Design review of a helical minibinder against lysozyme

A tyrosine stood out on the target, lysozyme, as an aromatic side chain beside a helical surface rich in leucine and isoleucine. The binder set against this site had 63 residues in three helices. Nothing here was measured: all structures and effects on binding were computational predictions.

Target sequence: MGQRATLSDCQKQLIESAGAHAKALDGLPMQLSDVALIGSIDFIYNVGVAGFNGSAVKRHLKSLDYAAAGKAVLNWRYISKYQQKSPGTGWVYKGGNRWTFDCSQYINGRRNKVCWGLWERRQWQSKAIGNQYKNVHTAVAELKR

Starting binder sequence: MTKKEKREKFADSVAEFLKYFRKFWQGKMNEEEFFEALQELVEKSGDEDLARFILRFFKAIFS

Backbone model:
């Protein structure tokens, strides 16, 4: 029942987009590896189609430069908060009440408790998009680890 | 089934899903054929995580 309801949702999604092109995939070569493809999908889900389309990540994938694409993913490691006061240790003021936090940073010698999980996700995406896994099975098995 | 075995089976299922998706993307499989293949794959696996992954996949690229 739940699996059919979920597949019904997928069918509805596909039908609703029937005349639409997959804009996130526009310009990507069909030779793109399956490993890079699955990494890209996870990245797109997180940053959105507009973010991906404007990214250096997509630009490098268009030329099949996996190493550069993977490296570019690691630049997507910041989150923002908008408030007058500092949200706390490790937050950097950027003006306009915007504070940013680098999710890869250590606080007091330890992994930050703010967004280390996003950093781990970017590291996985970087390896997948960088075509550094032998195959999709290996990449997905590591993600579920 | 162990946690490792579940992880390996899920990974195999995702790899198989991508084979179907690539055929669909290439125009070698129409929408009806693609959904039938996906339905069989999810039913064979009995894995709700696979169904959720497929939904996330579609949401990422079509909406």
């Amino acid at each position: 029942m739940g699996q059919r309801a979920t597949l019904s949702d997928c069918q509805k999604q596909l039908i609703e987009s029937a005349g639409a092109h997959a804009k996130a995939l526009d310009g990507l070569p069909m030779q793109l590896s399956d490993v890079a493809l699955i990494g890209s999908i996870d990245f797109i889900y997180n940053v959105g189609v507009a973010g991906f389309n404007g990214s250096a990540v997509k630009r490098h994938l268009k030329s099949l430069d996996y190493a550069a694409a993977g490296k570019a993913v690691l630049n997507w490691r910041y989150i923002s908060k908008y408030q007058q006061k500092s949200p706390g240790t490790g937050w950097v003021y950027k003006g306009g009440n915007r504070w940013t936090f680098d999710c890869s940073q250590y606080i007091n010698g330890r992994r930050n408790k703010v967004c280390w999980g996003l950093w781990e996700r970017r590291q996985w995406q970087s390896k997948a998009i960088g075509n550094q896994y032998k195959n999709v099975h290996t990449a997905v098995a590591e993600l579920k680890r | 089934m162990t946690k490792k075995e579940k992880r390996e089976k899920f990974a195999d299922s995702v790899a198989e899903f991508l084979k179907y998706f690539r055929k669909f993307w290439q125009g070698k499989m129409n929408e009806e054929e693609f959904f039938e293949a996906l339905q069989e794959l999810v039913e064979k696996s009995g894995d709700e995580d696979l169904a959720r992954f497929i939904l996330r996949f579609f949401k990422a690229i079509f909406s």

That tyrosine, target Tyr45, faced the binder's third helix. The binder's first helix ran from target Lys144 and His137 to Leu25 and Met30, and its second lay near target Leu14. Each step mutated the baseline, the best design so far.

Step 1. R7K+D12N+I61W was predicted to make the binder worse at holding the target. In helix 1, Lys7 only grazed target Ala141, whereas arginine had also reached Lys144 and Arg145. Asn12 kept the hydrogen bond to target His137, but binder Glu8 lost its own. In helix 3, the bulky Trp61 left target Ile41 for Ala24 and Ile44. No one mutation could be blamed.

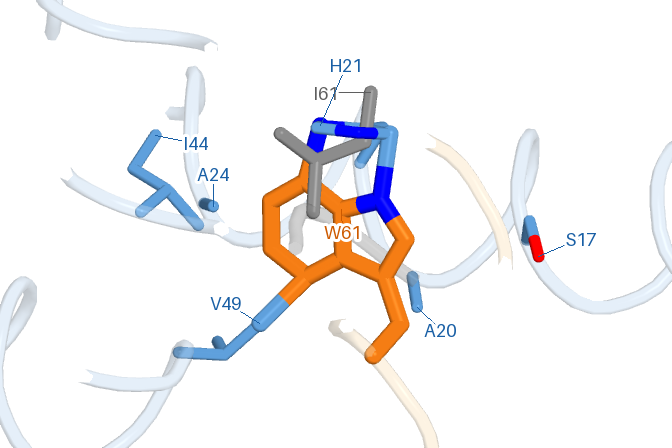
I61W near target Ala24 and Ile44, with the old binder laid onto the new pose, the old side chain gray, the new one orange and target residues blue. The close-ups each come from a single predicted structure, whose polar contacts are dashed; the text goes by what most predictions agree on, which may be fewer bonds.

Step 2. With F35Y+A60W, modelled binding deteriorated relative to the baseline. Tyr35 in helix 2 kept target Gln11 and Leu14 but lost Cys10. Trp60 in helix 3 added target Ile41 to alanine's partners, Ile44 and Tyr45. Helix 1 meanwhile lost contact with target Ala141, so the added bulk may have unseated the binder.

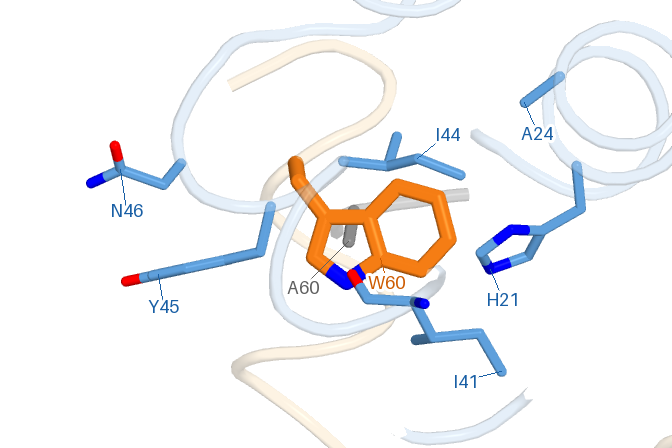
A60W beside target Ile41, Ile44 and Tyr45.

Step 3. With F10H+E43I+F58L in place, predicted binding was about the same as the baseline's. Phe10 had rested against target Val140 and Lys144, while histidine only brushed Val140. Binder position 43 stayed marginal, and Leu58 traded target Cys10 for slight contact with Leu14 and Ile15. Neither aromatic ring appeared essential, although opposing effects could have cancelled.

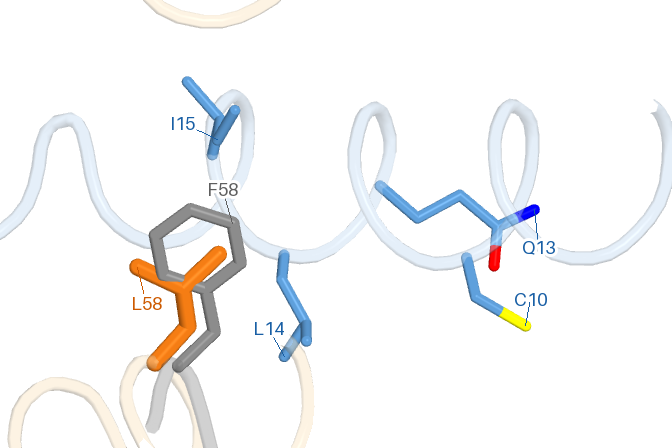
F58L near target Cys10, Leu14 and Ile15.

Step 4. The computation placed E8L below the baseline. Glu8 had lain against target His137 and hydrogen-bonded to it; leucine could not make that bond and hardly reached the ring. Binder Arg7 and Phe10 also let go of target Lys144, suggesting that this end of helix 1 had loosened.

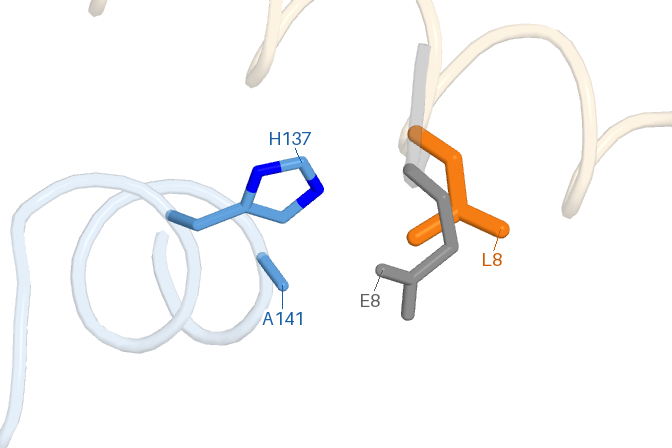
E8L beside target His137 and Ala141.

Step 5. Predicted binding by the I61L variant surpassed that of the baseline. Leucine kept isoleucine's contact with target Ile41 and added Leu25. It is equally large and hydrophobic but branches farther from the backbone, which probably let it bridge these two nonpolar side chains. I61L was carried forward.

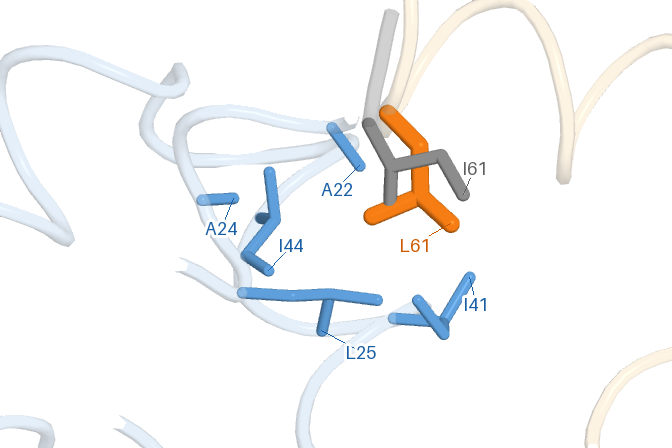
I61L among target Leu25, Ile41 and Ile44.

Step 6. With Q26Y+R56Y, the binder was expected to hold the target less firmly. Tyr26 in helix 1 gained a hydrogen bond to the backbone of target Leu28 and closer contact with Met30. Tyr56 in helix 3 stayed against target Tyr45 and removed a positive charge near Arg121, but reduced the salt bridge with Asp42 to a hydrogen bond. That exchange, or binder Glu8 releasing target His137, may have outweighed the gains.

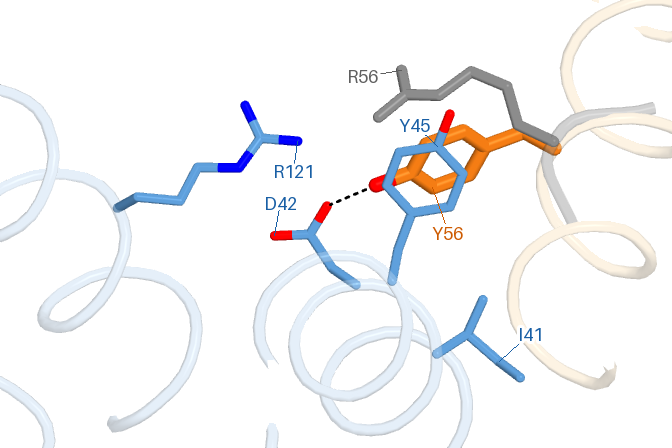
R56Y among target Asp42, Tyr45 and Arg121.

Step 7. According to the prediction, E16A weakened the binder's hold. Neither side chain at this helix 1 position touched the target consistently. Binder Arg7 lost target Ala141 and binder Glu8 lost its bond to His137, but the contacts did not explain why.

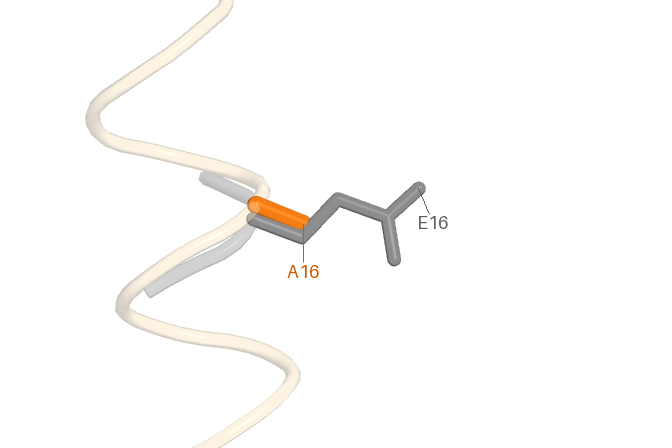
E16A, with no target residue close enough to be drawn.

Step 8. E31P+K59L lowered computed binding relative to the baseline. Glu31 had lain against target Leu14, while proline only skimmed Glu16. Leu59, replacing a lysine at the fringe of the interface, met target Leu14 instead. The binder moved on the target, and helix 2 lost target Gln3, Leu7 and Gln11. Either a proline-constrained backbone or the new hydrophobic contact could have driven the move.

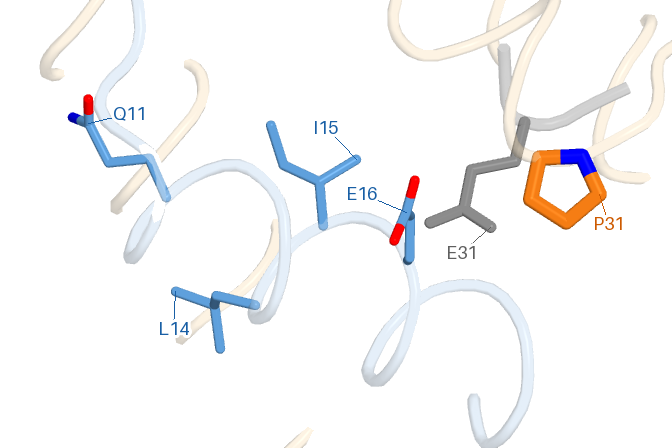
E31P near target Leu14 and Glu16.

Step 9. With L18I+K19F+F21M in helix 1, predicted binding was far weaker than the baseline's. Ile18 kept target Ile38 and Val136 and added Asp34, while position 19 stayed out of contact. Met21 gave up phenylalanine's contacts with target Leu25 and Leu37 and merely grazed Ile41. Uncovering those leucines was a plausible cause, though isoleucine's poorer fit to a helix may have contributed.

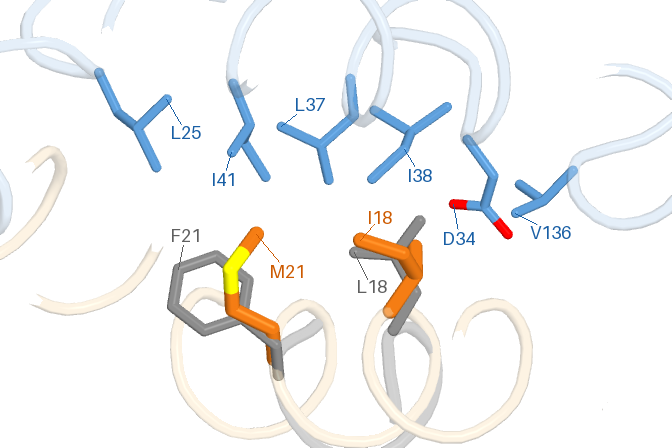
L18I and F21M near target Leu25, Leu37, Ile38 and Val136.

Step 10. Modelling put E31L+R56Y level with the baseline, which was retained. Leu31 moved from target Leu14 to Glu16, and Tyr56 again replaced the salt bridge to target Asp42 with a hydrogen bond. Arginine was therefore not indispensable here, and R56Y alone could not be assumed to explain step 6.

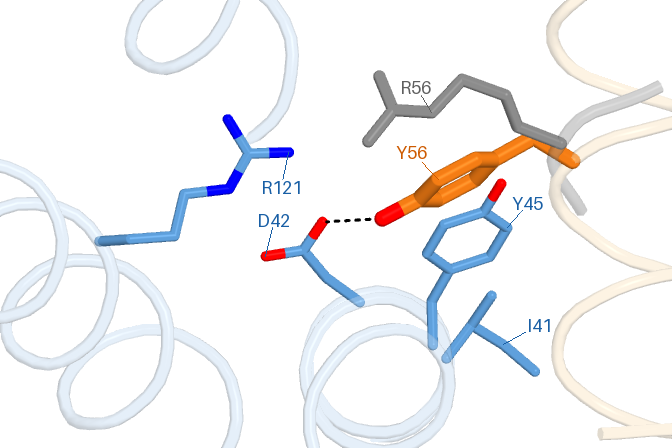
R56Y with target Ile41, Asp42, Tyr45 and Arg121.

Step 11. Modelled binding by the R7T+Q39M+F57A variant exceeded that of the baseline. Thr7 met target Val140, Ala141 and Lys144, where arginine had by then touched only Ala141. Met39 in helix 2 added target Cys10 to Leu7. Ala57 nearly vacated target Ile41, and binder Phe17 moved against it. Less positive charge near target Lys144, or more room around Ile41, may have helped, even though binder Glu8 lost its bond to His137. All three mutations were carried forward.

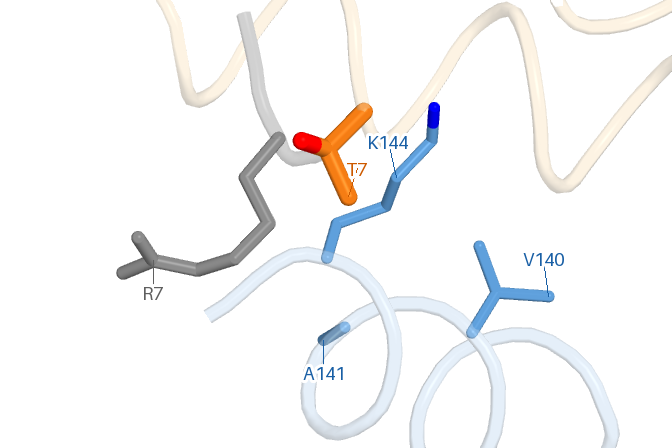
R7T beside target Val140, Ala141 and Lys144.

Step 12. With F21L+E31F, the binder was predicted to hold the target more firmly. Leu21 kept target Leu37 but lost Leu25, and binder Leu18 joined it at Leu37. Phe31 settled against target Leu14, whereas glutamate had by then only brushed Gly19 and Ala20. A ring covering that leucine offered a plausible gain, though the mutations were not tested separately. Both entered the baseline.

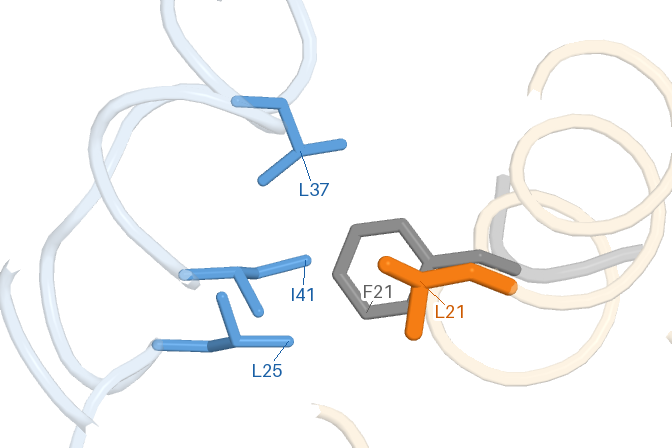
F21L near target Leu25, Leu37 and Ile41.

Step 13. The prediction had R22K+A57F making the binder far worse at holding the target. Lys22 kept the salt bridge to target Asp34 and the bond to the Leu32 backbone, and touched Leu37, but lost the bond to the Met30 backbone. Arginine's branched head can serve more acceptors at once. The restored Phe57 regained target Ile41, possibly crowding binder Phe17, so either mutation could have been costly.

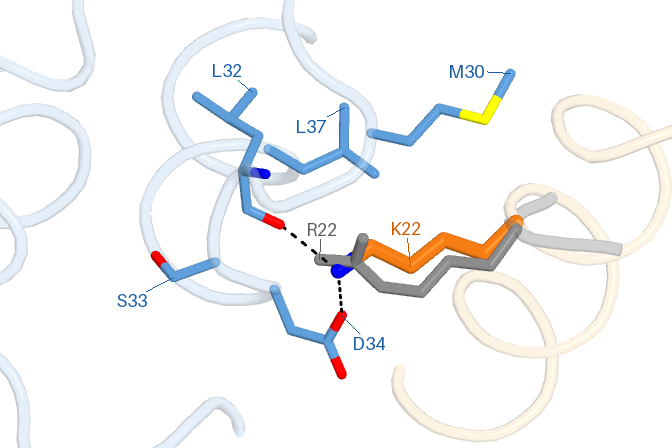
R22K beside target Met30, Leu32 and Asp34.

Step 14. Under F17I+F58L+L61T, computed binding fell far below the baseline. Ile17 lost target Ile41, and the small, polar Thr61 left Leu25 for glancing contact with His21, Ala22 and Lys23. Binder position 58 had no consistent partner before or after. Withdrawing from the nonpolar patch around target Leu25 and Ile41 was the likeliest explanation.

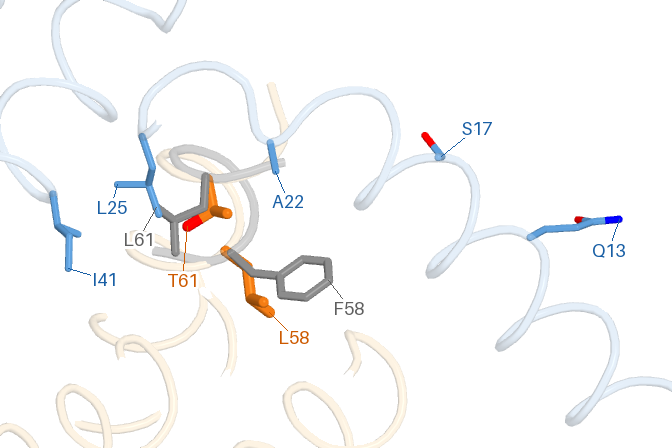
L61T and F58L near target Gln13, Ala22, Leu25 and Ile41.

Step 15. With E32D+D49E+F58I in place, expected binding was about unchanged, and the baseline stood. Asp32 and Ile58 replaced residues that were out of contact and only skimmed the target, at Gln11 and at Cys10 and Leu14 respectively. Glu49 preserved the salt bridge to target Lys144, suggesting that either acid could serve.

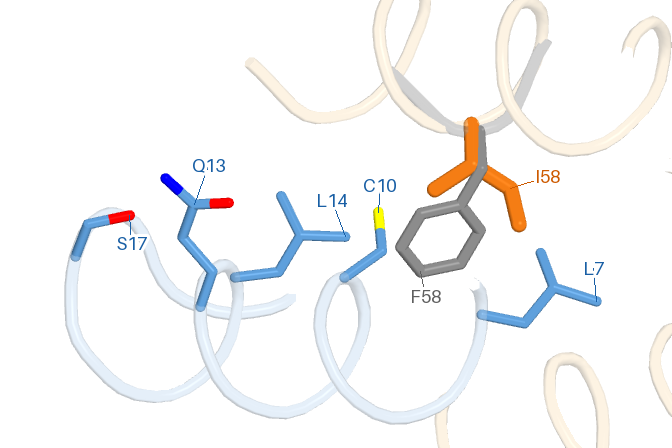
F58I near target Cys10 and Leu14.

Step 16. E8A+F35V came out level with the baseline in the models and was not kept. Ala8 grazed target His137 just as glutamate now did, and binder position 35 stayed off the target. Unlike in step 4, Glu8 had no hydrogen bond left to lose, which may explain the tolerance.

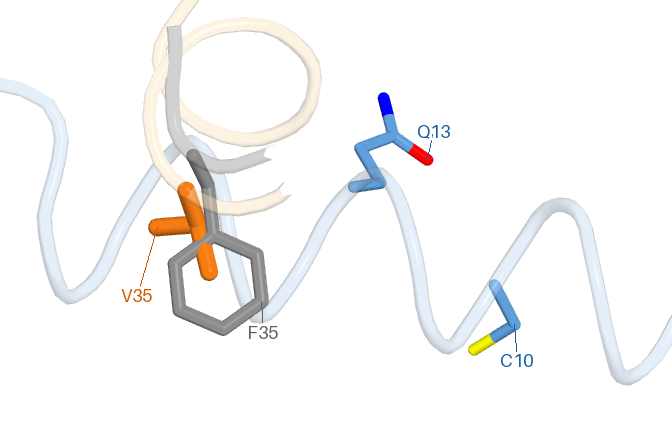
F35V near target Cys10 and Gln13.

Step 17. Predicted binding by the K59H+A60L variant trailed the baseline by a wide margin. His59 lost lysine's contact with target Tyr45. Leu60 kept target Ile44 and Tyr45 but exchanged Ile41 for Val49, and binder Asp49 lost its salt bridge to target Lys144. The larger residue may have displaced helix 3, and a new hydrogen bond from binder Arg56 to target Tyr45 did not make up the loss.

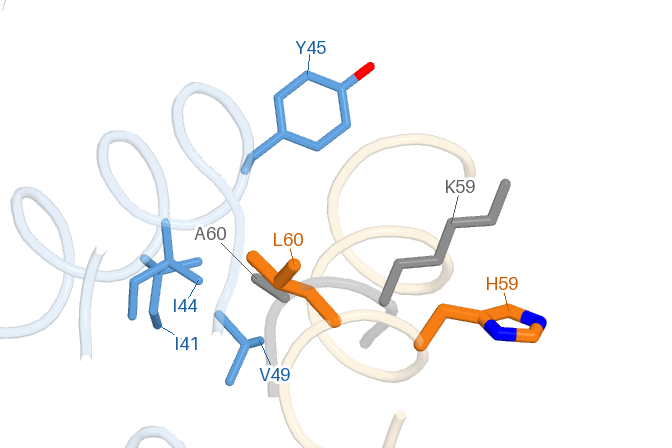
A60L and K59H near target Ile41, Ile44, Tyr45 and Val49.

Step 18. With F35V alone, the binder was computed to hold the target just as firmly, so the baseline remained. Valine touched target Leu14, where phenylalanine had lacked a regular partner. That brought no evident benefit, perhaps because binder Phe31 already covered this leucine.

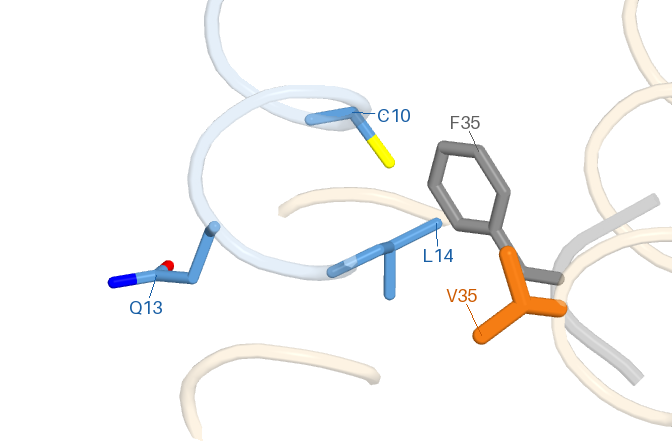
F35V near target Cys10, Gln13 and Leu14.

Step 19. According to the prediction, A15L+F31L+A60R left the binder with a far weaker hold. Leu15 made fuller contact with target Val136, while Leu31 left Leu14 for Ile15 and Ala18. Arg60 stayed against target Tyr45 and bonded to its backbone, but lost Ile41 and Ile44, and binder Lys59 lost Tyr45. A long, charged side chain probably suited this nonpolar spot poorly, though its effect was not isolated.

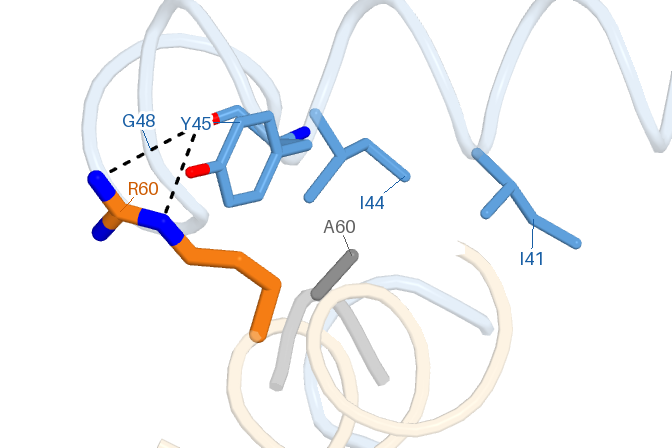
A60R beside target Ile41, Ile44 and Tyr45.

The best design overall came from step 12 and carried R7T+F21L+E31F+Q39M+F57A+I61L. Its predicted binding was far better than the starting binder's, and its interface was modelled with confidence.

Final binder sequence: MTKKEKTEKFADSVAEFLKYLRKFWQGKMNFEEFFEALMELVEKSGDEDLARFILRAFKALFS

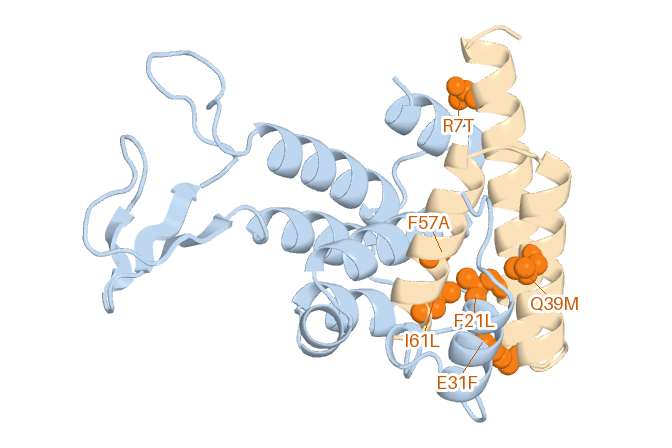
The final complex, with the target pale blue, the binder pale orange and the side chains that differ from the start as orange spheres.

The predictions favored well-fitted nonpolar cover of target Leu25, Leu37, Ile38 and Ile41, supplied by binder Phe17, Leu18, Leu21, Trp25 and Leu61. Leucine at 61 was the only gain traced to a single mutation. Binder Thr7, Ala57 and Phe31, the last against target Leu14, were favored only within combinations, as was Met39, which ended without a firm contact.

Around that core, the favored design placed binder Arg22 against target Asp34 and the Met30 and Leu32 backbone, binder Asp12 at target His137, and an acid at binder position 49 opposite target Lys144. Binder positions 35 and 58 tolerated smaller hydrophobic residues.

The predictions argued against shortening binder Phe17 and Leu61 together, and against lysine at 22 combined with phenylalanine at 57. Beside target Ile44 and Tyr45 they favored keeping binder Ala60 small: tryptophan, leucine and arginine each appeared only in variants with weaker predicted binding, although always alongside other mutations.